Binder mutations at the surface of a streptococcal DUF4825 protein

Target, a DUF4825 domain-containing protein from Streptococcus: MKHQFKRIILMIFPTTIFLFACQPAKNEMDSLEQYRTEYIGDNNNVVKIASLQDYPAGYTYDHIEIRSDEEPYELIIYLKVTEMPDSDYLDLEQNSNSIFDLIANLGKVTFINEETQKEIVSYNKE

Starting minibinder: LEERIAELQRQIAEVEAELARLRGERKPIIRQYYEQHGVNVGTMTDEDMAEIEELVADYMRQISALNARLRALRAALRKVQAELAALQAQQ

In silico complex, binder last:
């Protein structure tokens, strides 16, 4: 029986690189923090939050519509959609989660194909 | 307070890593559906979308729960960071 006496662990490299890579820097989430609002009616901030999202490949921001006549308050985001074989419309849930975090009284996000006017997907905050 | 901030940041990173793993596992399931049915994001029907969503329903439930946890962790982090800033302003 051979024993592989391999106690050598390269864990030192990952730890050192990780610490240096974790220097605090503003990223896209931090840049959107400046637009955080408690109210969907804050039109300028809501437009910035929706338009500056990092949407999945094949989706491009076009415009929004706010529906706040009754709860749940709804943000409708119109997207231009192009064919992208690797794109997944379910990846829009990442964007909805960011938007729910940044707009406190928002209850629903709906993504609509701007050209067809057909709903792509909607999310309730729950 | 600085130790609480670091712990919350660690938990956020753990949740973000698990979300990335689940999304990465979901994607090949969807890609296999596209290949088997000869569709893509631009050509699939409402029936295709419903079938895909059923195929990945467990992933979607787990992701939804983690998103809610992530929002709660980020809210807690904002609160602790605000407390630290207030203490520093007393200097």
């Amino acid at each position: 029986m051979k024993h592989q006496f391999k106690r050598i662990i390269l864990m030192i490299f990952p730890t050192t690189i990780f610490l240096f890579a974790c220097q605090p820097a503003k990223n896209e989430m931090d840049s959107l923090e400046q637009y955080r609002t408690e109210y969907i009616g804050d039109n300028n901030n809501v437009v910035k939050i929706a338009s500056l999202q990092d949407y999945p490949a094949g989706y491009t921001y076009d415009h929004i519509e706010i529906r706040s006549d009754e709860e749940p308050y709804e943000l409708i985001i119109y997207l231009k959609v192009t064919e992208m074989p690797d794109s997944d419309y379910l990846d829009l849930e990442q964007n909805s989660n960011s938007i729910f975090d940044l707009i406190a009284n928002l209850g629903k996000v709906t993504f609509i194909n701007e050209e067809t006017q057909k709903e792509i997907v909607s999310y309730n905050k729950e | 307070l600085e130790e609480r901030i670091a712990e919350l940041q660690r938990q956020i990173a753990e949740v973000e890593a698990e979300l990335a793993r689940l999304r990465g596992e979901r994607k090949p399931i969807i890609r296999q559906y596209y290949e088997q049915h000869g569709v893509n994001v631009g050509t699939m029907t409402d029936e295709d979308m419903a079938e895909i969503e059923e195929l990945v329903a467990d992933y979607m439930r787990q992701i939804s729960a983690l998103n809610a946890r992530l929002r709660a962790l980020r809210a807690a982090l904002r609160k602790v960071q605000a407390e630290l800033a207030a203490l520093q302003a007393q200097q």

The site mixes acidic target residues (D91, E93, D101) with polar Q94 and N97 and the nonpolar surfaces of Y89, L90 and F100. The binder meets it with two helices joined by a loop. All structures and binding effects here are computed, not measured. Each trial mutates the running best, initially the starting design, and only improvements carry forward.

Q: Is binding to the target enhanced by R78D?

A: No, predicted binding is diminished. On helix 2, R78 forms a salt bridge with target D101 and lies against target R36 despite their like charges. Aspartate keeps no stable contact, and the binder shifts. A short acid probably cannot replace D101's partner.

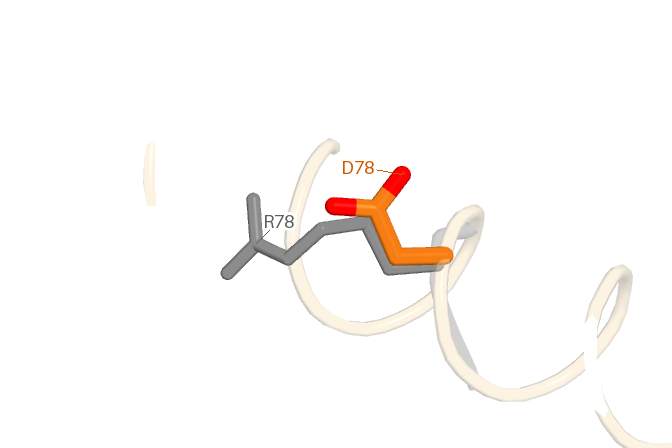
R78D, with the old binder laid onto the new pose, the old side chain gray and the new orange; target residues, blue elsewhere, are too distant to draw. Only one of the repeated predictions is pictured each time, with dashes for its possible hydrogen bonds; the text follows the consensus of the predictions, so the two can differ.

Q: Is R74I an improvement or a regression over the running best?

A: A predicted regression. R74, on helix 2, only grazes target M29, and isoleucine finds no lasting partner, so local contacts explain little. The effect may be indirect: the binder moves, and its R71 loses a hydrogen bond to target N97.

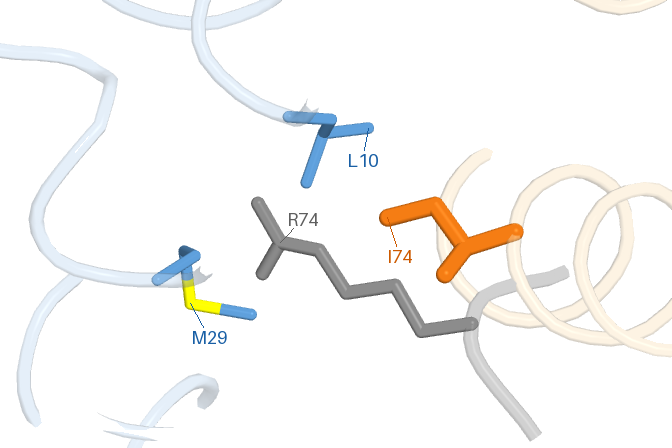
R74I, with target L10 and M29.

Q: Could you tell me whether R23E improves affinity?

A: No, predicted affinity drops sharply. R23, on helix 1, pairs with target E93 and rests against Q94. The variant cannot be placed reliably, plausibly because glutamate turns attraction to this acidic patch into repulsion.

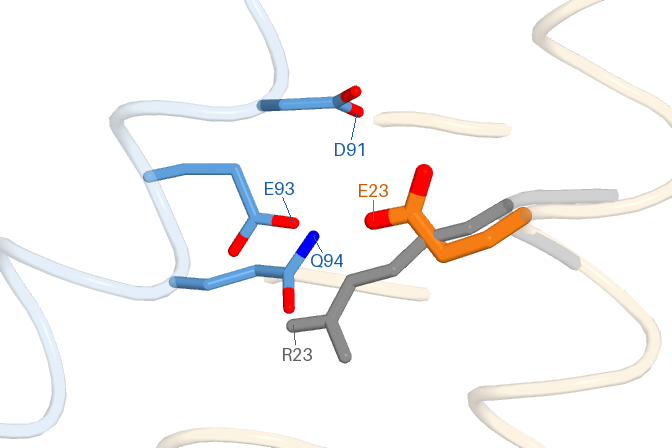
R23E laid onto the earlier pose, with target D91, E93 and Q94.

Q: True or false: relative to the running best, R78K would favor binding.

A: False; it is predicted to disfavor binding. Lysine stays near positive target R36 but loses the salt bridge to target D101. Charge alone seems insufficient without arginine's reach and broad tip.

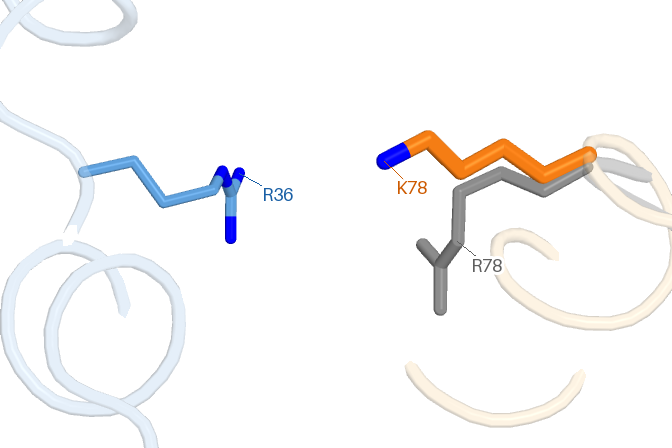
R78K, with target R36.

Q: Should I worry that M49W might wreck binding?

A: Yes, binding is predicted to worsen greatly. M49, on helix 2, lies against target Y89, while the variant has no dependable placement. A bulky, rigid ring may not fit where a flexible chain does.

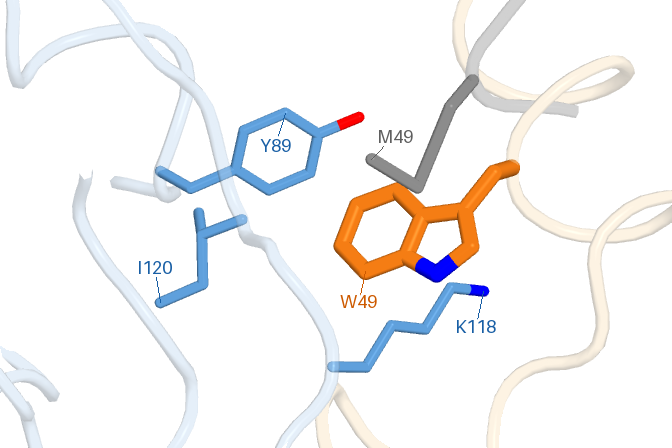
M49W, with target Y89, K118 and I120.

Q: Is binding enhanced by Y34G/E53D/R78T?

A: No, predicted binding is greatly diminished. Beforehand, Y34 on helix 1 brushes target P85 and S87, E53 on helix 2 hydrogen-bonds to target Y89, and R78 pairs with target D101. No convincing complex emerges afterward. Shorter side chains could forfeit these contacts, but no single mutation can be blamed.

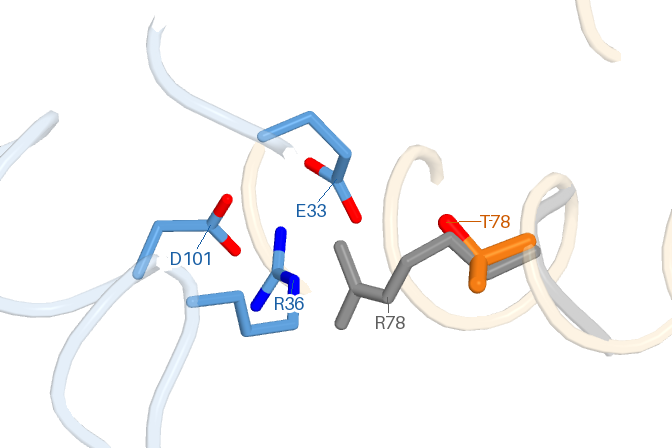
R78T laid onto the earlier pose, with target E33, R36 and D101.

Q: Is R26P/Y34F/T43I an improvement or a regression?

A: A large predicted regression, leaving the binder's position uncertain. R26, on helix 1, leans on target L90 and pairs with D91 and E93, whereas binder Y34 and loop residue T43 make little or no contact. Proline removes the charge and can distort a helix, making it a likely but unproven cause.

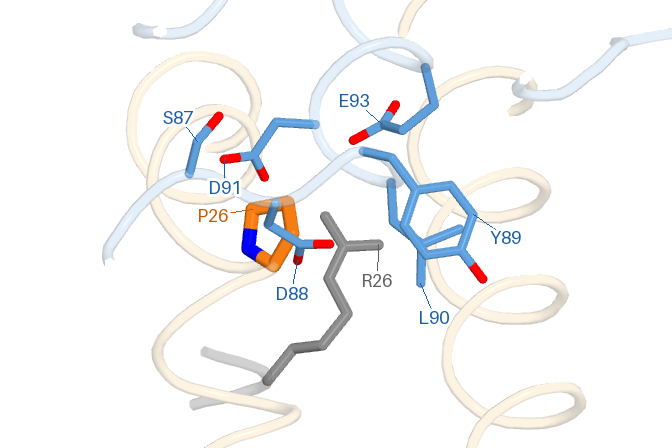
R26P laid onto the earlier pose, with target residues including L90, D91 and E93.

Q: Could you tell me whether I30V/G42L/R71K improves affinity?

A: Yes, predicted affinity improves, making this the running best. On helix 1, V30 settles against target D88, which I30 only skims. In the loop, L42 meets target V81 and E83, where glycine offers no side chain. On helix 2, K71 trades arginine's contacts with target N97, F100 and D101 for a salt bridge to E126. The binder shifts, and this trial cannot apportion credit.

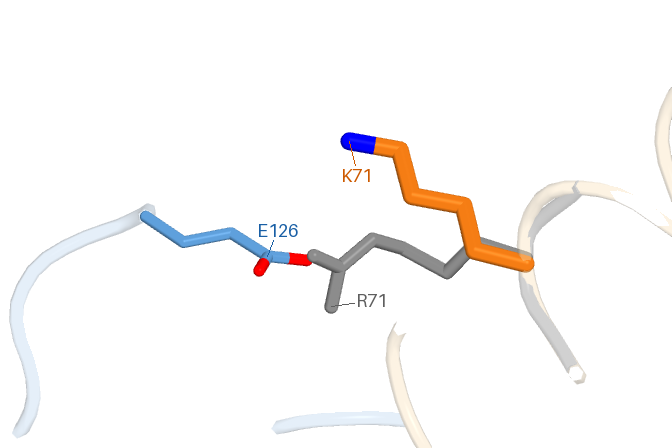
R71K, with target E126.

Q: True or false: M49K would favor binding.

A: True, by prediction, and it joins the running best. Methionine's packing against target Y89 gives way to hydrogen bonds from lysine to the target backbone at E119 and I120. As the binder moves, R26 pairs with target E93 and V41 meets target V81. A slender chain ending in an amine seems well suited to reaching backbone carbonyls.

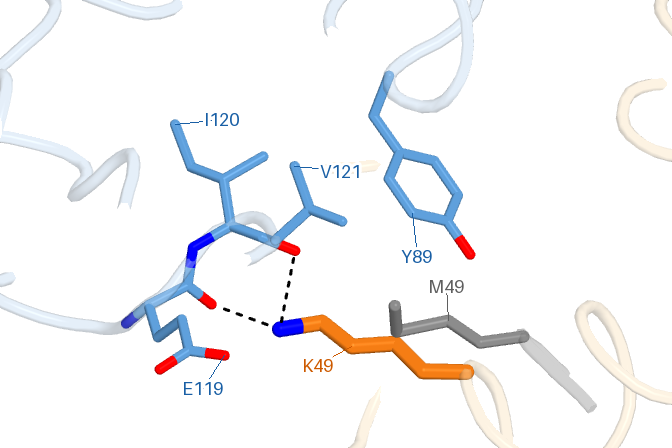
M49K, with target Y89, E119, I120 and V121.

Q: Should I worry about R23E on this running best?

A: Yes, binding is again predicted to worsen greatly. Arginine's contacts with target E93 and Q94 vanish, and glutamate sits near target D91, supporting the repulsion explanation. The displaced binder's R26 and N67 also lose their bonds to target E93.

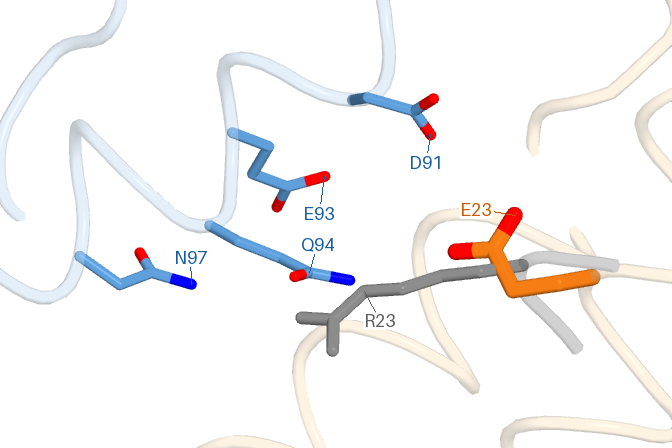
R23E, with target D91, E93, Q94 and N97.

Q: Is binding enhanced by E16M?

A: No, predicted binding is essentially unaltered. Neither side chain engages the target from this helix 1 position, which probably explains the tolerance, although binder K27 loses a hydrogen bond to the backbone of target D86.

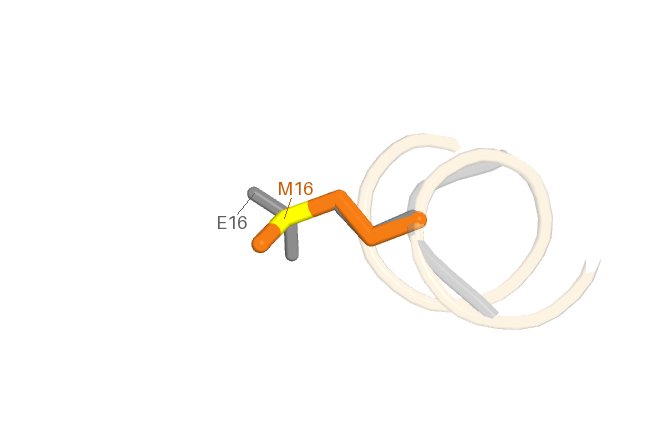
E16M, with no target residue near enough to draw.

Q: Is S64H an improvement or a regression?

A: Neither; it is predicted to perform on par. S64, on helix 2, hydrogen-bonds to target E126, while histidine has no steady partner. Binder R26 also loses its salt bridge to target E93. Apparently, not every modelled bond is essential.

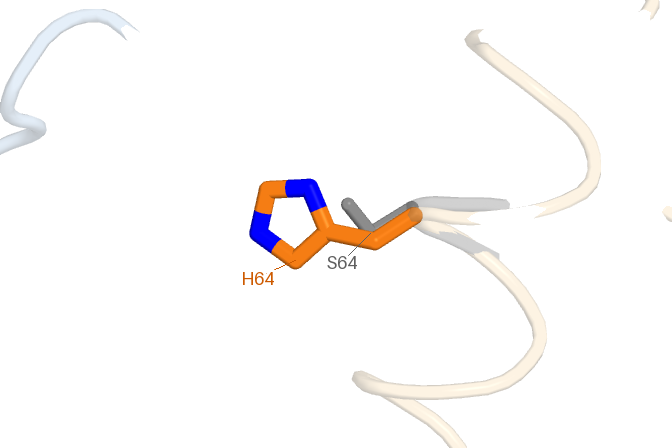
S64H, with no target residue near enough to draw.

Q: Could you tell me whether Y34F/V41E/R74H improves affinity?

A: No, predicted affinity drops. F34 presses against target Y89, which tyrosine only brushes, and loop position 41 leaves target V81 for P85 and Y89. Binder position 74 is disengaged before and after, while K27 loses its salt bridge to target D91. Glutamate may be unwelcome against nonpolar groups, but its effect is not isolated.

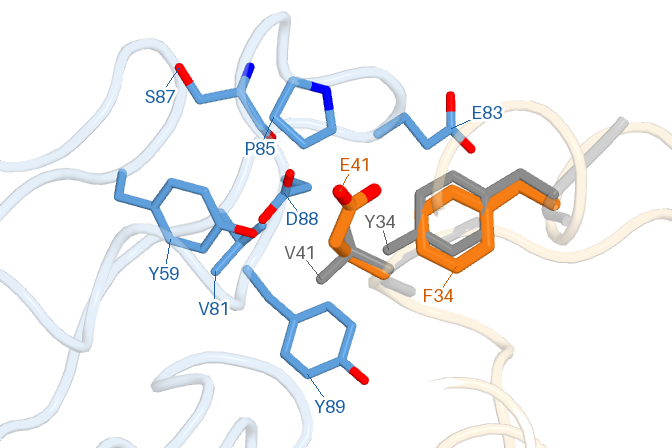
V41E and Y34F, with target residues including V81, P85 and Y89.

Q: True or false: R31K/E54Q/S64H would favor binding.

A: False; predicted binding is about the same. On helix 1, R31 grazes target P85 and D86, and lysine only P85. On helix 2, position 54 stays out of contact, and H64 rests against target E126 in place of serine's hydrogen bond. These changes appear peripheral.

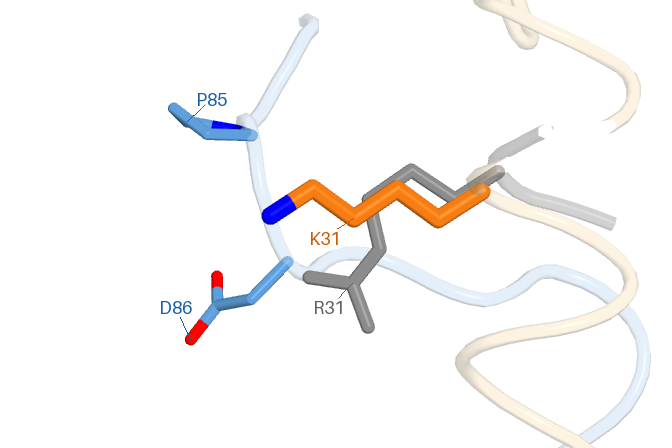
R31K, with target P85 and D86.

Q: Should I worry that R26Y might wreck binding?

A: Yes, binding is predicted to worsen greatly. R26 forms salt bridges with target D88, D91 and E93 and hydrogen-bonds to the backbone of L90. Tyrosine keeps the packing against target L90 and hydrogen-bonds to D91, but the binder shifts and loses loop contacts. A neutral ring seems a poor substitute for positive charge amid these acids.

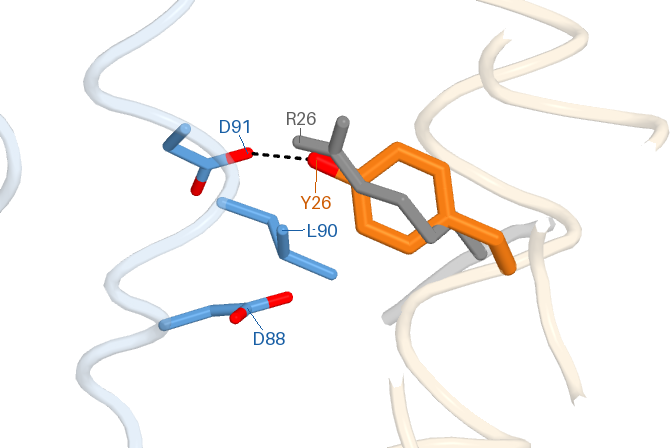
R26Y, with target D88, L90 and D91.

Q: Is binding enhanced by K71R?

A: Yes, predicted binding is enhanced, and the mutation is kept. K71 by now scarcely reaches target D101. Arginine lies against target N97, F100, D101 and K125, hydrogen-bonding to N97 and the K125 backbone. Its flat, donor-rich tip probably suits this patch. This reversal suggests that the earlier triple mutant owes its gain to I30V, G42L or both.

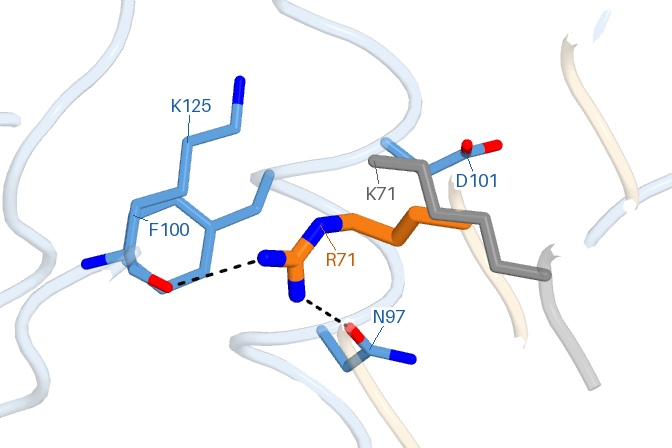
K71R, with target N97, F100, D101 and K125.

The overall best carries I30V/G42L/M49K, with R71 restored. It has a confidently modelled interface and is predicted to bind far better than the start.

Final sequence: LEERIAELQRQIAEVEAELARLRGERKPIVRQYYEQHGVNVLTMTDEDKAEIEELVADYMRQISALNARLRALRAALRKVQAELAALQAQQ

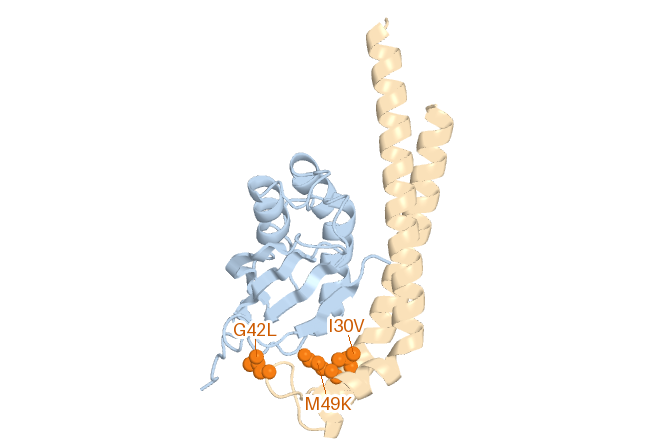
The final complex, with the target pale blue, the binder pale orange and side chains that differ from the start as orange spheres.

The predictions favor positive side chains facing the target's acids: binder R23, R26 and K27 toward the patch around target D91 and E93, and R78 toward target D101. At binder positions 71 and 78, they prefer arginine to lysine. They also favor a flexible lysine at 49 to reach the target backbone, and a design with nonpolar side chains at 30, 41 and 42, though those contributions are not separated.

Binder positions 16 and 64 appear tolerant of the mutations tried. The predictions argue against acids at 23 or 78, aromatic rings like tyrosine at 26 or tryptophan at 49, and isoleucine at 74.